A glutamate in an acidic loop marks this site on a DUF3783 domain-containing protein from Lachnospiraceae, and the starting antibody Fv surrounds it with polar side chains. All structures and binding effects here are computed, and none is measured.

Target: MRETVLLINFQDAKQLREIKMILLSLKIKMKTIEKKDYLQTIGCLAGMKDMEETQEIYEGEELEKEMMIFSNLRESQLEQILYRIRRNGVRKVDYKAILTDTNKDWNILQLYEELASEHEKMKKNNVQQ

Starting Fv: VH: EVQLVESGGGLVQPGGSLRLSCAASGFTNSGLYMHWVRKAPGKGLEWVARIGPITGSARYADSVKGRFTISADTSKNTAYLQMNSLRAEDTAVYYCSRLDYKPGSFFYYWGQGTLVTVSS VL: DIQMTQSPSSLSASVGDRVTITCRASQDIYNSLAWYQEKPGKAPKLLIYSASKLQSGVPSRFSGSRSGTDFTLTISSLQPEDFATYYCQQQYSTPWTFGQGTKVEIK

Folding the sequences together gives this model.
Amino acid sequence: MRETVLLINFQDAKQLREIKMILLSLKIKMKTIEKKDYLQTIGCLAGMKDMEETQEIYEGEELEKEMMIFSNLRESQLEQILYRIRRNGVRKVDYKAILTDTNKDWNILQLYEELASEHEKMKKNNVQQ
Amino acid sequence: EVQLVESGGGLVQPGGSLRLSCAASGFTNSGLYMHWVRKAPGKGLEWVARIGPITGSARYADSVKGRFTISADTSKNTAYLQMNSLRAEDTAVYYCSRLDYKPGSFFYYWGQGTLVTVSS
Amino acid sequence: DIQMTQSPSSLSASVGDRVTITCRASQDIYNSLAWYQEKPGKAPKLLIYSASKLQSGVPSRFSGSRSGTDFTLTISSLQPEDFATYYCQQQYSTPWTFGQGTKVEIK
Repeated sequence: MRETVLLINFQDAKQLREIKMILLSLKIKMKTIEKKDYLQTIGCLAGMKDMEETQEIYEGEELEKEMMIFSNLRESQLEQILYRIRRNGVRKVDYKAILTDTNKDWNILQLYEELASEHEKMKKNNVQQ
Repeated sequence: EVQLVESGGGLVQPGGSLRLSCAASGFTNSGLYMHWVRKAPGKGLEWVARIGPITGSARYADSVKGRFTISADTSKNTAYLQMNSLRAEDTAVYYCSRLDYKPGSFFYYWGQGTLVTVSS
Repeated sequence: DIQMTQSPSSLSASVGDRVTITCRASQDIYNSLAWYQEKPGKAPKLLIYSASKLQSGVPSRFSGSRSGTDFTLTISSLQPEDFATYYCQQQYSTPWTFGQGTKVEIK
């Protein structure tokens, strides 16, 4: 598997451009996921072999927030992405996930709900950080 | 089971205010938009407003801009419609509607509605 | 805003008749269209979503189809409980817009 970052729903053109520049500088492949494809498995979207494709098209409303998914990155690559985002003053991406054996079978909507739920719990219940 | 329950409707004088609630339960996805739609007597259905419960991003129909405010409390899975400066033409049954997505199933649920009557 | 033009506004039919109701969108909305049945004093009931997909628990005599921006609801054999008002709704963008409705009445 090639190191890949999936980019979902980046509506802030400046933020997106800055993230793309970071990924290019680190020679990490990026893939922008179109809304119509949100019902595909994340593994399929990341280019994993033997993942079943669906014919179902997502025709719902766009998500509220942007999301990044890190596929097959070494820990050092992930650390560099996050460091350069902070160093360069890029607007923070709150919804980030690593592709795992568990979530590879989820689609974008399922992962988004998980990230949204966890982020809201942390924001409302505890600001100790 | 998926449920949407509207409440807060009633009789109010023109210029008055009312707050509607839409409580959601049983949804697979809690972070998707919540919508208000109304049906006035003898008229068709009209979309009123929507809110993204995560960011609070709201949109309104032109007929209600500046008078209605939509909000959400994600901890209670509840959306609210604050209706101010009510007019006779706001008389309607108000429904909330929300997407529930599952693999192979993609559609919007509707509540039972709550009646708002604006009359002297 | 996307306009939904629904026709006819009303029709009279007998039990057993085939009924066809149409909606036209003012722009491409892909399959983002739903059909609802409304009876007095009740919330709209979803019949068809994504233009052609039958909602669970809805009888198979209901069907939906799409040709470009033209959408059709068909009731293959009208039953007594099908006398109601039917609406199409585009869900492609906000504001959501609805057809004006088609009242199906007993002949």

Numbering runs sequentially along each chain, without an antibody scheme. The glutamate is target Glu61, which forms a salt bridge with heavy-chain Arg50 and hydrogen bonds with heavy-chain His35 and Tyr108. The heavy chain also reaches a target helix bearing Leu109, Tyr112 and Glu113. The reference, meaning the best design so far, begins as this Fv.

## Design 1: heavy-chain I54Y/F106W

In CDR-H2, Ile54 rests against target Tyr112 and Ala116, and its backbone hydrogen-bonds to target Glu64. In CDR-H3, Phe106 lies along target Tyr58, Glu59 and Gly60. On this prediction, I54Y/F106W would make binding weaker. The variant cannot be placed reliably, so its contacts are unknown. Either larger ring might crowd the interface.

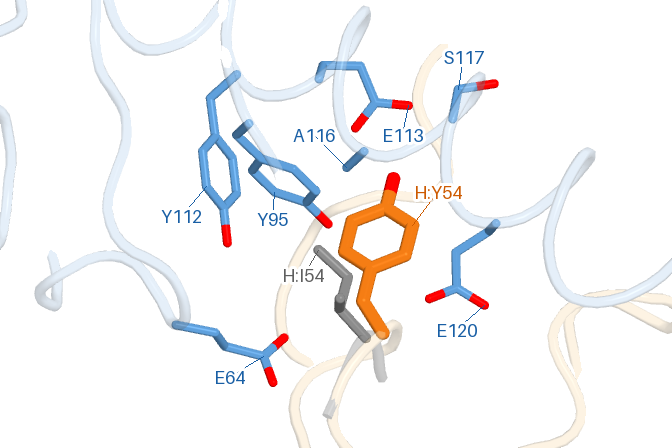
Heavy-chain I54Y, overlaid on the reference pose near target Glu64, Tyr112 and Ala116, with the old side chain gray, the new one orange and target residues blue. Each close-up shows one of several predicted models, with close polar atoms joined by dashes; some don't hold up in repeat predictions, and the text doesn't count them.

## Design 2: heavy-chain Y101F

Tyr101 in CDR-H3 contacts target Leu39 and Leu109. In silico, removing its hydroxyl improves affinity over the reference, and Y101F is carried forward.

The Fv shifts, and Phe101 settles against target Leu109, Gln110 and Glu113. Heavy-chain Arg50 gains a salt bridge to target Glu64, while heavy-chain Ile54 and Thr55 lose their backbone hydrogen bonds to it. Heavy-chain Leu32 replaces Ile54 against target Tyr112. A purely nonpolar ring may sit better on the helix, though the rearrangement could also contribute.

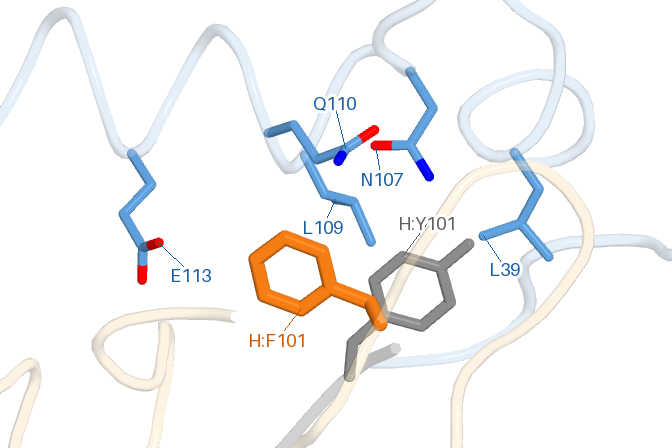
Heavy-chain Y101F beside target Leu39, Leu109, Gln110 and Glu113.

## Design 3: light-chain W96N

Trp96 in CDR-L3 only grazes target Glu61. By the model's reckoning, the W96N variant is a much weaker binder than the reference. No dependable pose emerges, and so light a contact does not explain the loss. Tryptophan here typically lies between the variable domains, so it may support the pocket around Glu61.

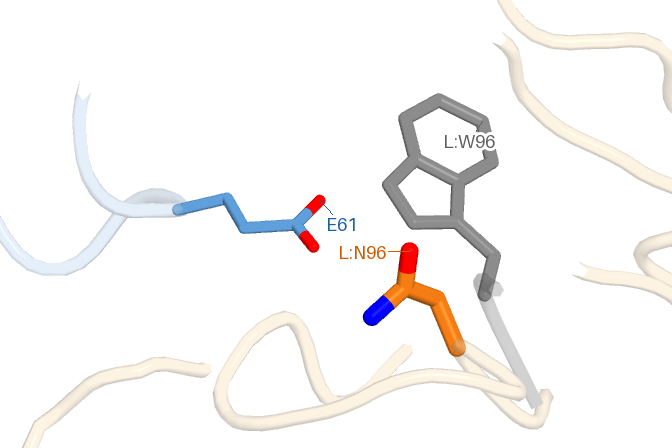
Light-chain W96N beside target Glu61.

## Design 4: heavy-chain N29S/F106Y

Asn29 in CDR-H1 brushes target Glu113, and Phe106 now contacts target Leu39 and Tyr58. The prediction is that N29S/F106Y would make binding much stronger, and this design becomes the reference.

Ser29 remains marginal. Tyr106 keeps the ring's contacts, extends to target Glu59 and hydrogen-bonds to its backbone. Heavy-chain Tyr33 also gains a hydrogen bond to the backbone of target Glu64. The added hydroxyl, suited to exposed loop backbone, is a plausible cause, but neither mutation is tested alone.

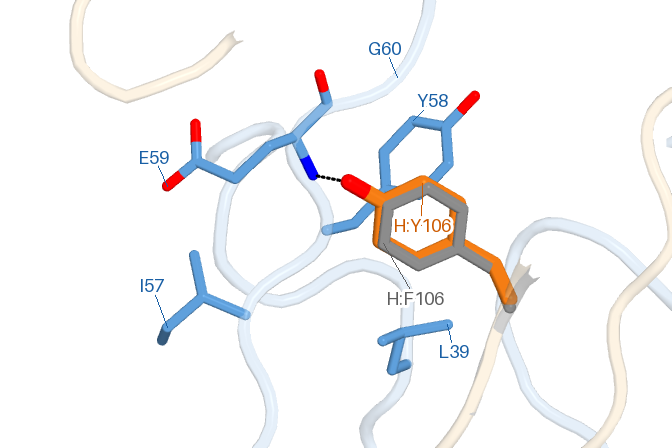
Heavy-chain F106Y with target Leu39, Tyr58, Glu59 and Gly60.

## Design 5: heavy-chain L99P

Leu99, at the base of CDR-H3, makes slight contact with target Tyr58. In silico, the L99P variant's affinity declines sharply relative to the reference. Its placement on the target is uncertain. Proline restricts the backbone and removes an amide hydrogen, which could distort the loop.

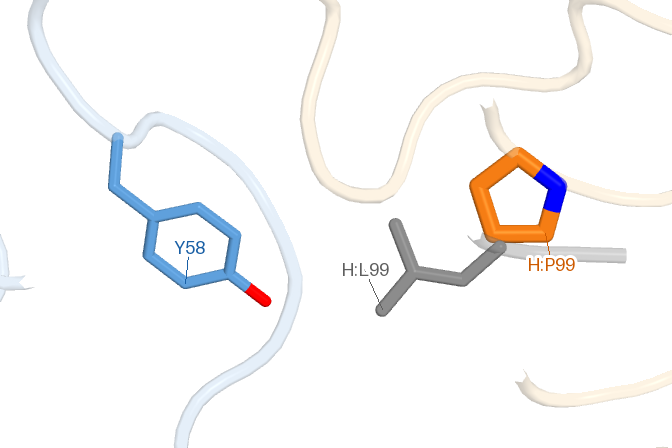
Heavy-chain L99P, overlaid on the reference pose near target Tyr58.

## Design 6: heavy-chain F101A with light-chain N31I

Phe101 covers target Leu109, Gln110 and Glu113, while Asn31 in CDR-L1 sits against target Glu59. The model rates this variant a far weaker binder than the reference.

The Fv adopts a different pose, with Ala101 just reaching target Gln11 and Ile31 against target Tyr112 and Glu113. Losing the ring, putting a nonpolar group by the acidic loop, or both may undermine the earlier arrangement.

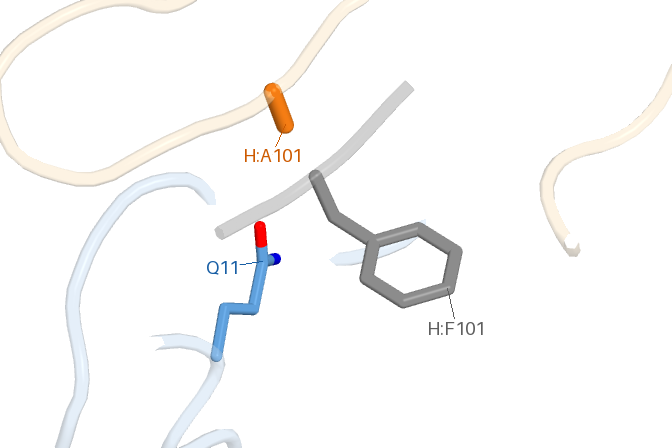
Heavy-chain F101A near target Gln11, with the earlier binder laid onto the variant's pose.

## Design 7: heavy-chain P103L with light-chain K53Y

Pro103 in CDR-H3 contacts target Gln110, and Lys53 in CDR-L2 forms a salt bridge with target Glu56. On this prediction, the pair would weaken binding greatly.

Leu103 meets target Thr41 instead, Tyr53 only skims target Gln55, and light-chain Thr94 loses its hydrogen bond to target Glu61. Both the lost charge pair and a looser CDR-H3 could matter.

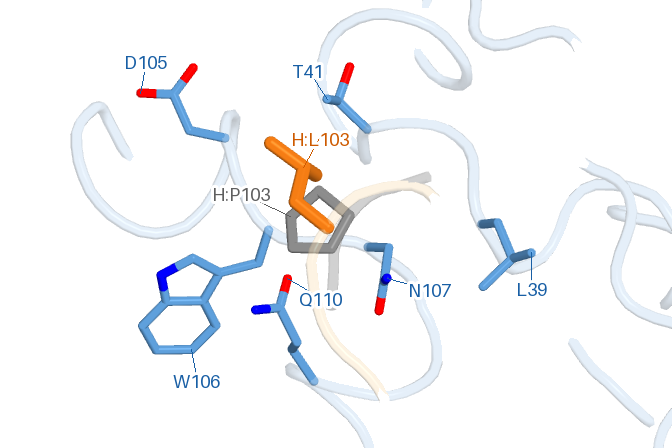
Heavy-chain P103L among target Thr41, Trp106, Asn107 and Gln110.

## Design 8: heavy-chain G52A

Gly52 in CDR-H2 has no lasting contact with the target. Computed affinity for G52A improves over the reference, and the mutation is kept.

Ala52 itself only brushes target Glu64. However, heavy-chain Thr55 now reaches target Glu120, and heavy-chain Tyr108 adds a hydrogen bond to the backbone of target Glu61. The methyl group may steady CDR-H2 and help its neighbors seat.

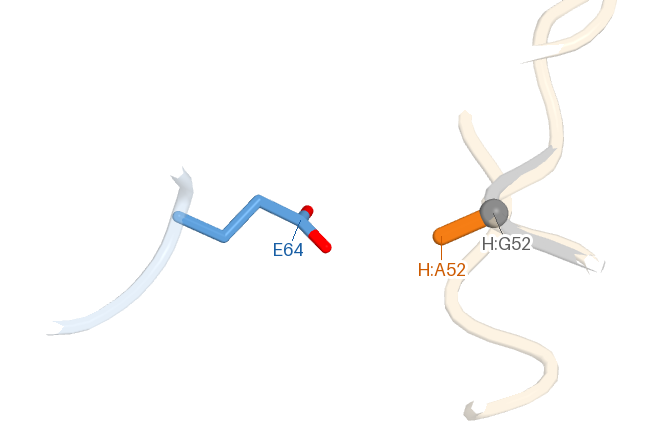
Heavy-chain G52A beside target Glu64.

## Design 9: heavy-chain L99A

Leu99 still lies at the fringe of target Tyr58. By the model's reckoning, the L99A variant is a weaker binder than the reference.

Ala99 makes no steady target contact. Heavy-chain Tyr106 picks up target Leu109 but loses its packing and hydrogen bond with target Glu59, and heavy-chain Tyr33 loses its bond to the backbone of target Glu64. Leucine's bulk probably positions these rings, a role proline may also fail to fill.

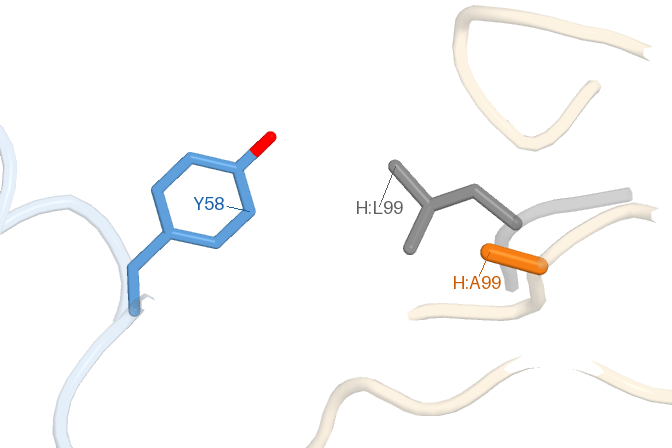
Heavy-chain L99A beside target Tyr58.

## Design 10: heavy-chain L99S with light-chain N31S

Leu99 grazes target Tyr58, and Asn31 rests on target Glu59. These two serines are predicted to make binding much weaker. The model finds no trustworthy placement. The result fits a structural role for Leu99, although N31S may share responsibility.

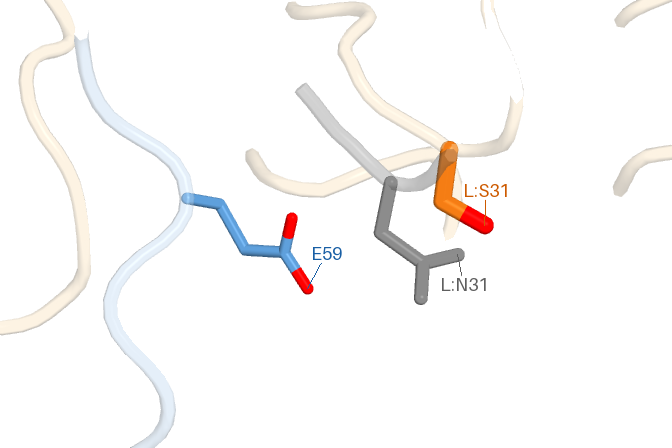
Light-chain N31S, overlaid on the reference pose near target Glu59.

## Design 11: heavy-chain R59Y with light-chain T94G

Arg59 in CDR-H2 lightly touches target Glu64, while Thr94 in CDR-L3 hydrogen-bonds to target Glu61. In silico, this variant's affinity falls below that of the reference.

Tyr59 stays peripheral to Glu64, and Gly94 has no persistent target contact. The lost hydroxyl may account for the decline, as may the removal of positive charge near an acidic surface.

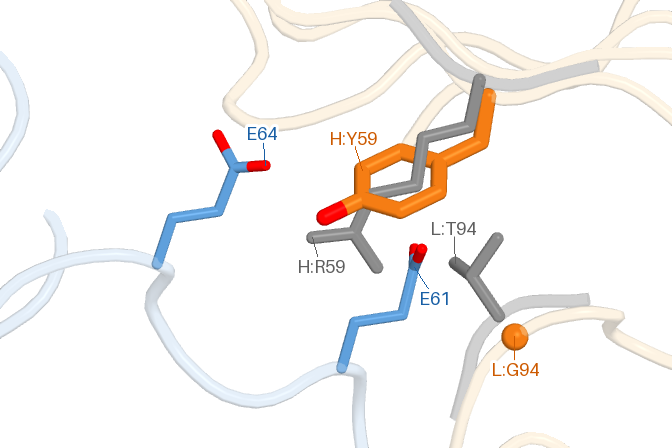
Light-chain T94G and heavy-chain R59Y with target Glu61 and Glu64.

## Design 12: heavy-chain S30A with light-chain Y30F

Ser30 in CDR-H1 hydrogen-bonds to target Glu113 through both backbone and side chain. Tyr30 in CDR-L1 skims target Glu59. As modelled, the variant binds about as well as the reference, which stays unchanged.

Ala30 retains the backbone bond, and Phe30 has no regular target contact. Both hydroxyls appear dispensable, perhaps because water can replace their interactions.

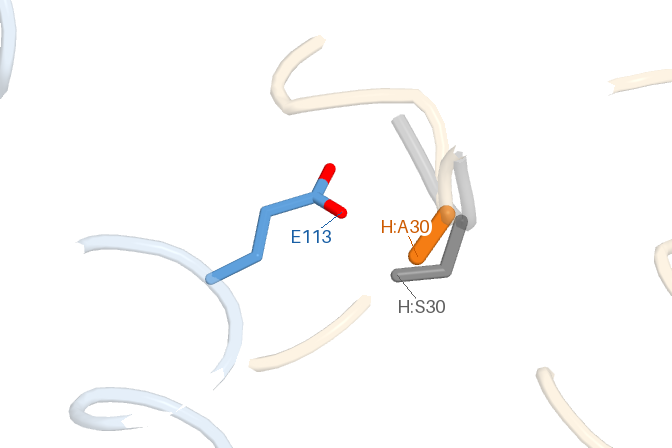
Heavy-chain S30A beside target Glu113.

## Design 13: heavy-chain Y33S/F101I

Tyr33 in CDR-H1 lies against target Glu61 and Glu64 and hydrogen-bonds to the backbone of target Glu62 and Glu64. Phe101 spans target Leu109, Gln110 and Glu113. On this prediction, Y33S/F101I would make binding far weaker.

Ser33 offers a hydrogen bond to Glu61 but loses the tyrosine's contacts, and Ile101 retains only Leu109. Heavy-chain Pro103 leaves Gln110, and heavy-chain Gly104 loses its backbone bond to target Leu39. The smaller side chains seem to cover these surfaces poorly, though their effects cannot be separated.

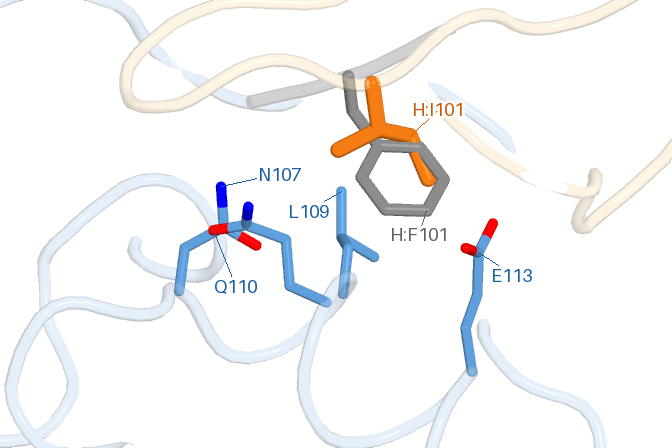
Heavy-chain F101I with target Asn107, Leu109, Gln110 and Glu113.

## Design 14: light-chain Q91M

Gln91 in CDR-L3 makes glancing contact with target Glu59, Gly60 and Glu61. In silico, the Q91M variant's affinity is on par with the reference, and the mutation is not kept. Met91 brushes the same residues, suggesting that the amide contributes little.

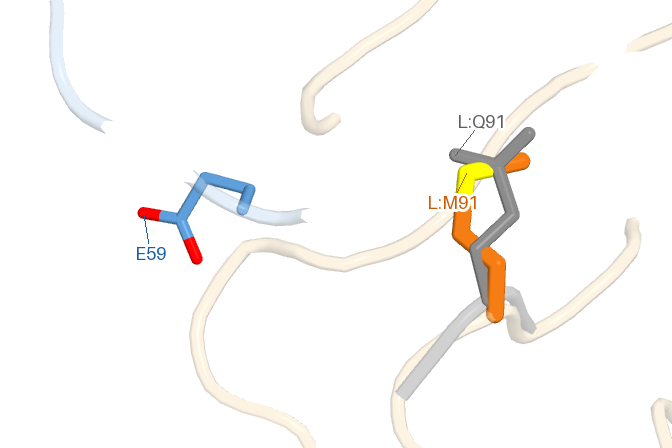
Light-chain Q91M beside target Glu59.

## What the predictions favor

Design 8 is the best overall, carrying heavy-chain N29S/G52A/Y101F/F106Y. It has a confidently modelled interface and much stronger predicted binding than the starting Fv.

Final Fv: VH: EVQLVESGGGLVQPGGSLRLSCAASGFTSSGLYMHWVRKAPGKGLEWVARIAPITGSARYADSVKGRFTISADTSKNTAYLQMNSLRAEDTAVYYCSRLDFKPGSYFYYWGQGTLVTVSS VL: DIQMTQSPSSLSASVGDRVTITCRASQDIYNSLAWYQEKPGKAPKLLIYSASKLQSGVPSRFSGSRSGTDFTLTISSLQPEDFATYYCQQQYSTPWTFGQGTKVEIK

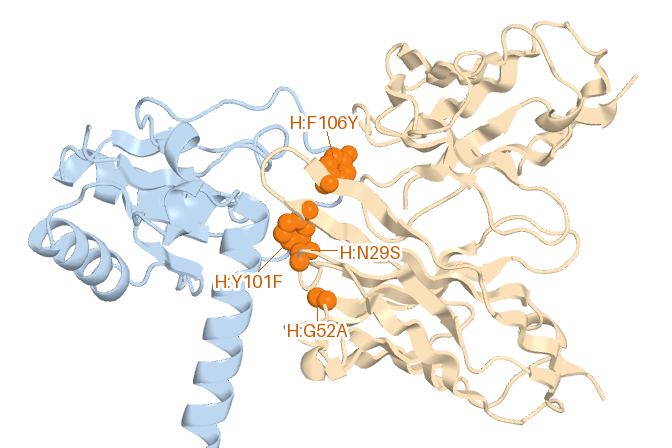
The whole final complex, with the target pale blue, the binder pale orange and side chains that differ from the start as orange spheres.

On the target's acidic loop, the predictions favor hydrogen-bond donors and positive charge. Glu61 is held by heavy-chain His35, Arg50 and Tyr108 and light-chain Thr94. Arg50 also pairs with Glu64, light-chain Lys53 pairs with Glu56, and light-chain Asn31 and Ser32 meet Glu59. Tyrosines at heavy-chain 33 and 106 combine ring packing with hydrogen bonds to the loop's backbone.

On the target helix, they favor phenylalanine at heavy-chain 101 against Leu109, Gln110 and Glu113, flanked by heavy-chain Leu32, Ile54 and Pro103. Glu113 also accepts backbone hydrogen bonds from CDR-H1. Behind these contacts, alanine is preferred to glycine at heavy-chain 52, and heavy-chain Leu99 and light-chain Trp96 are worth keeping despite their limited target contact.

The predictions argue against shrinking those last two residues or putting proline at heavy-chain 99. With less certainty, because the mutations come in pairs, they discourage enlarging heavy-chain 54 and 106 together, removing the rings at heavy-chain 33 and 101, and stripping charge or donors from around the glutamates. Position 30 of either chain and light-chain 91 tolerate the conservative mutations tried, with no predicted gain.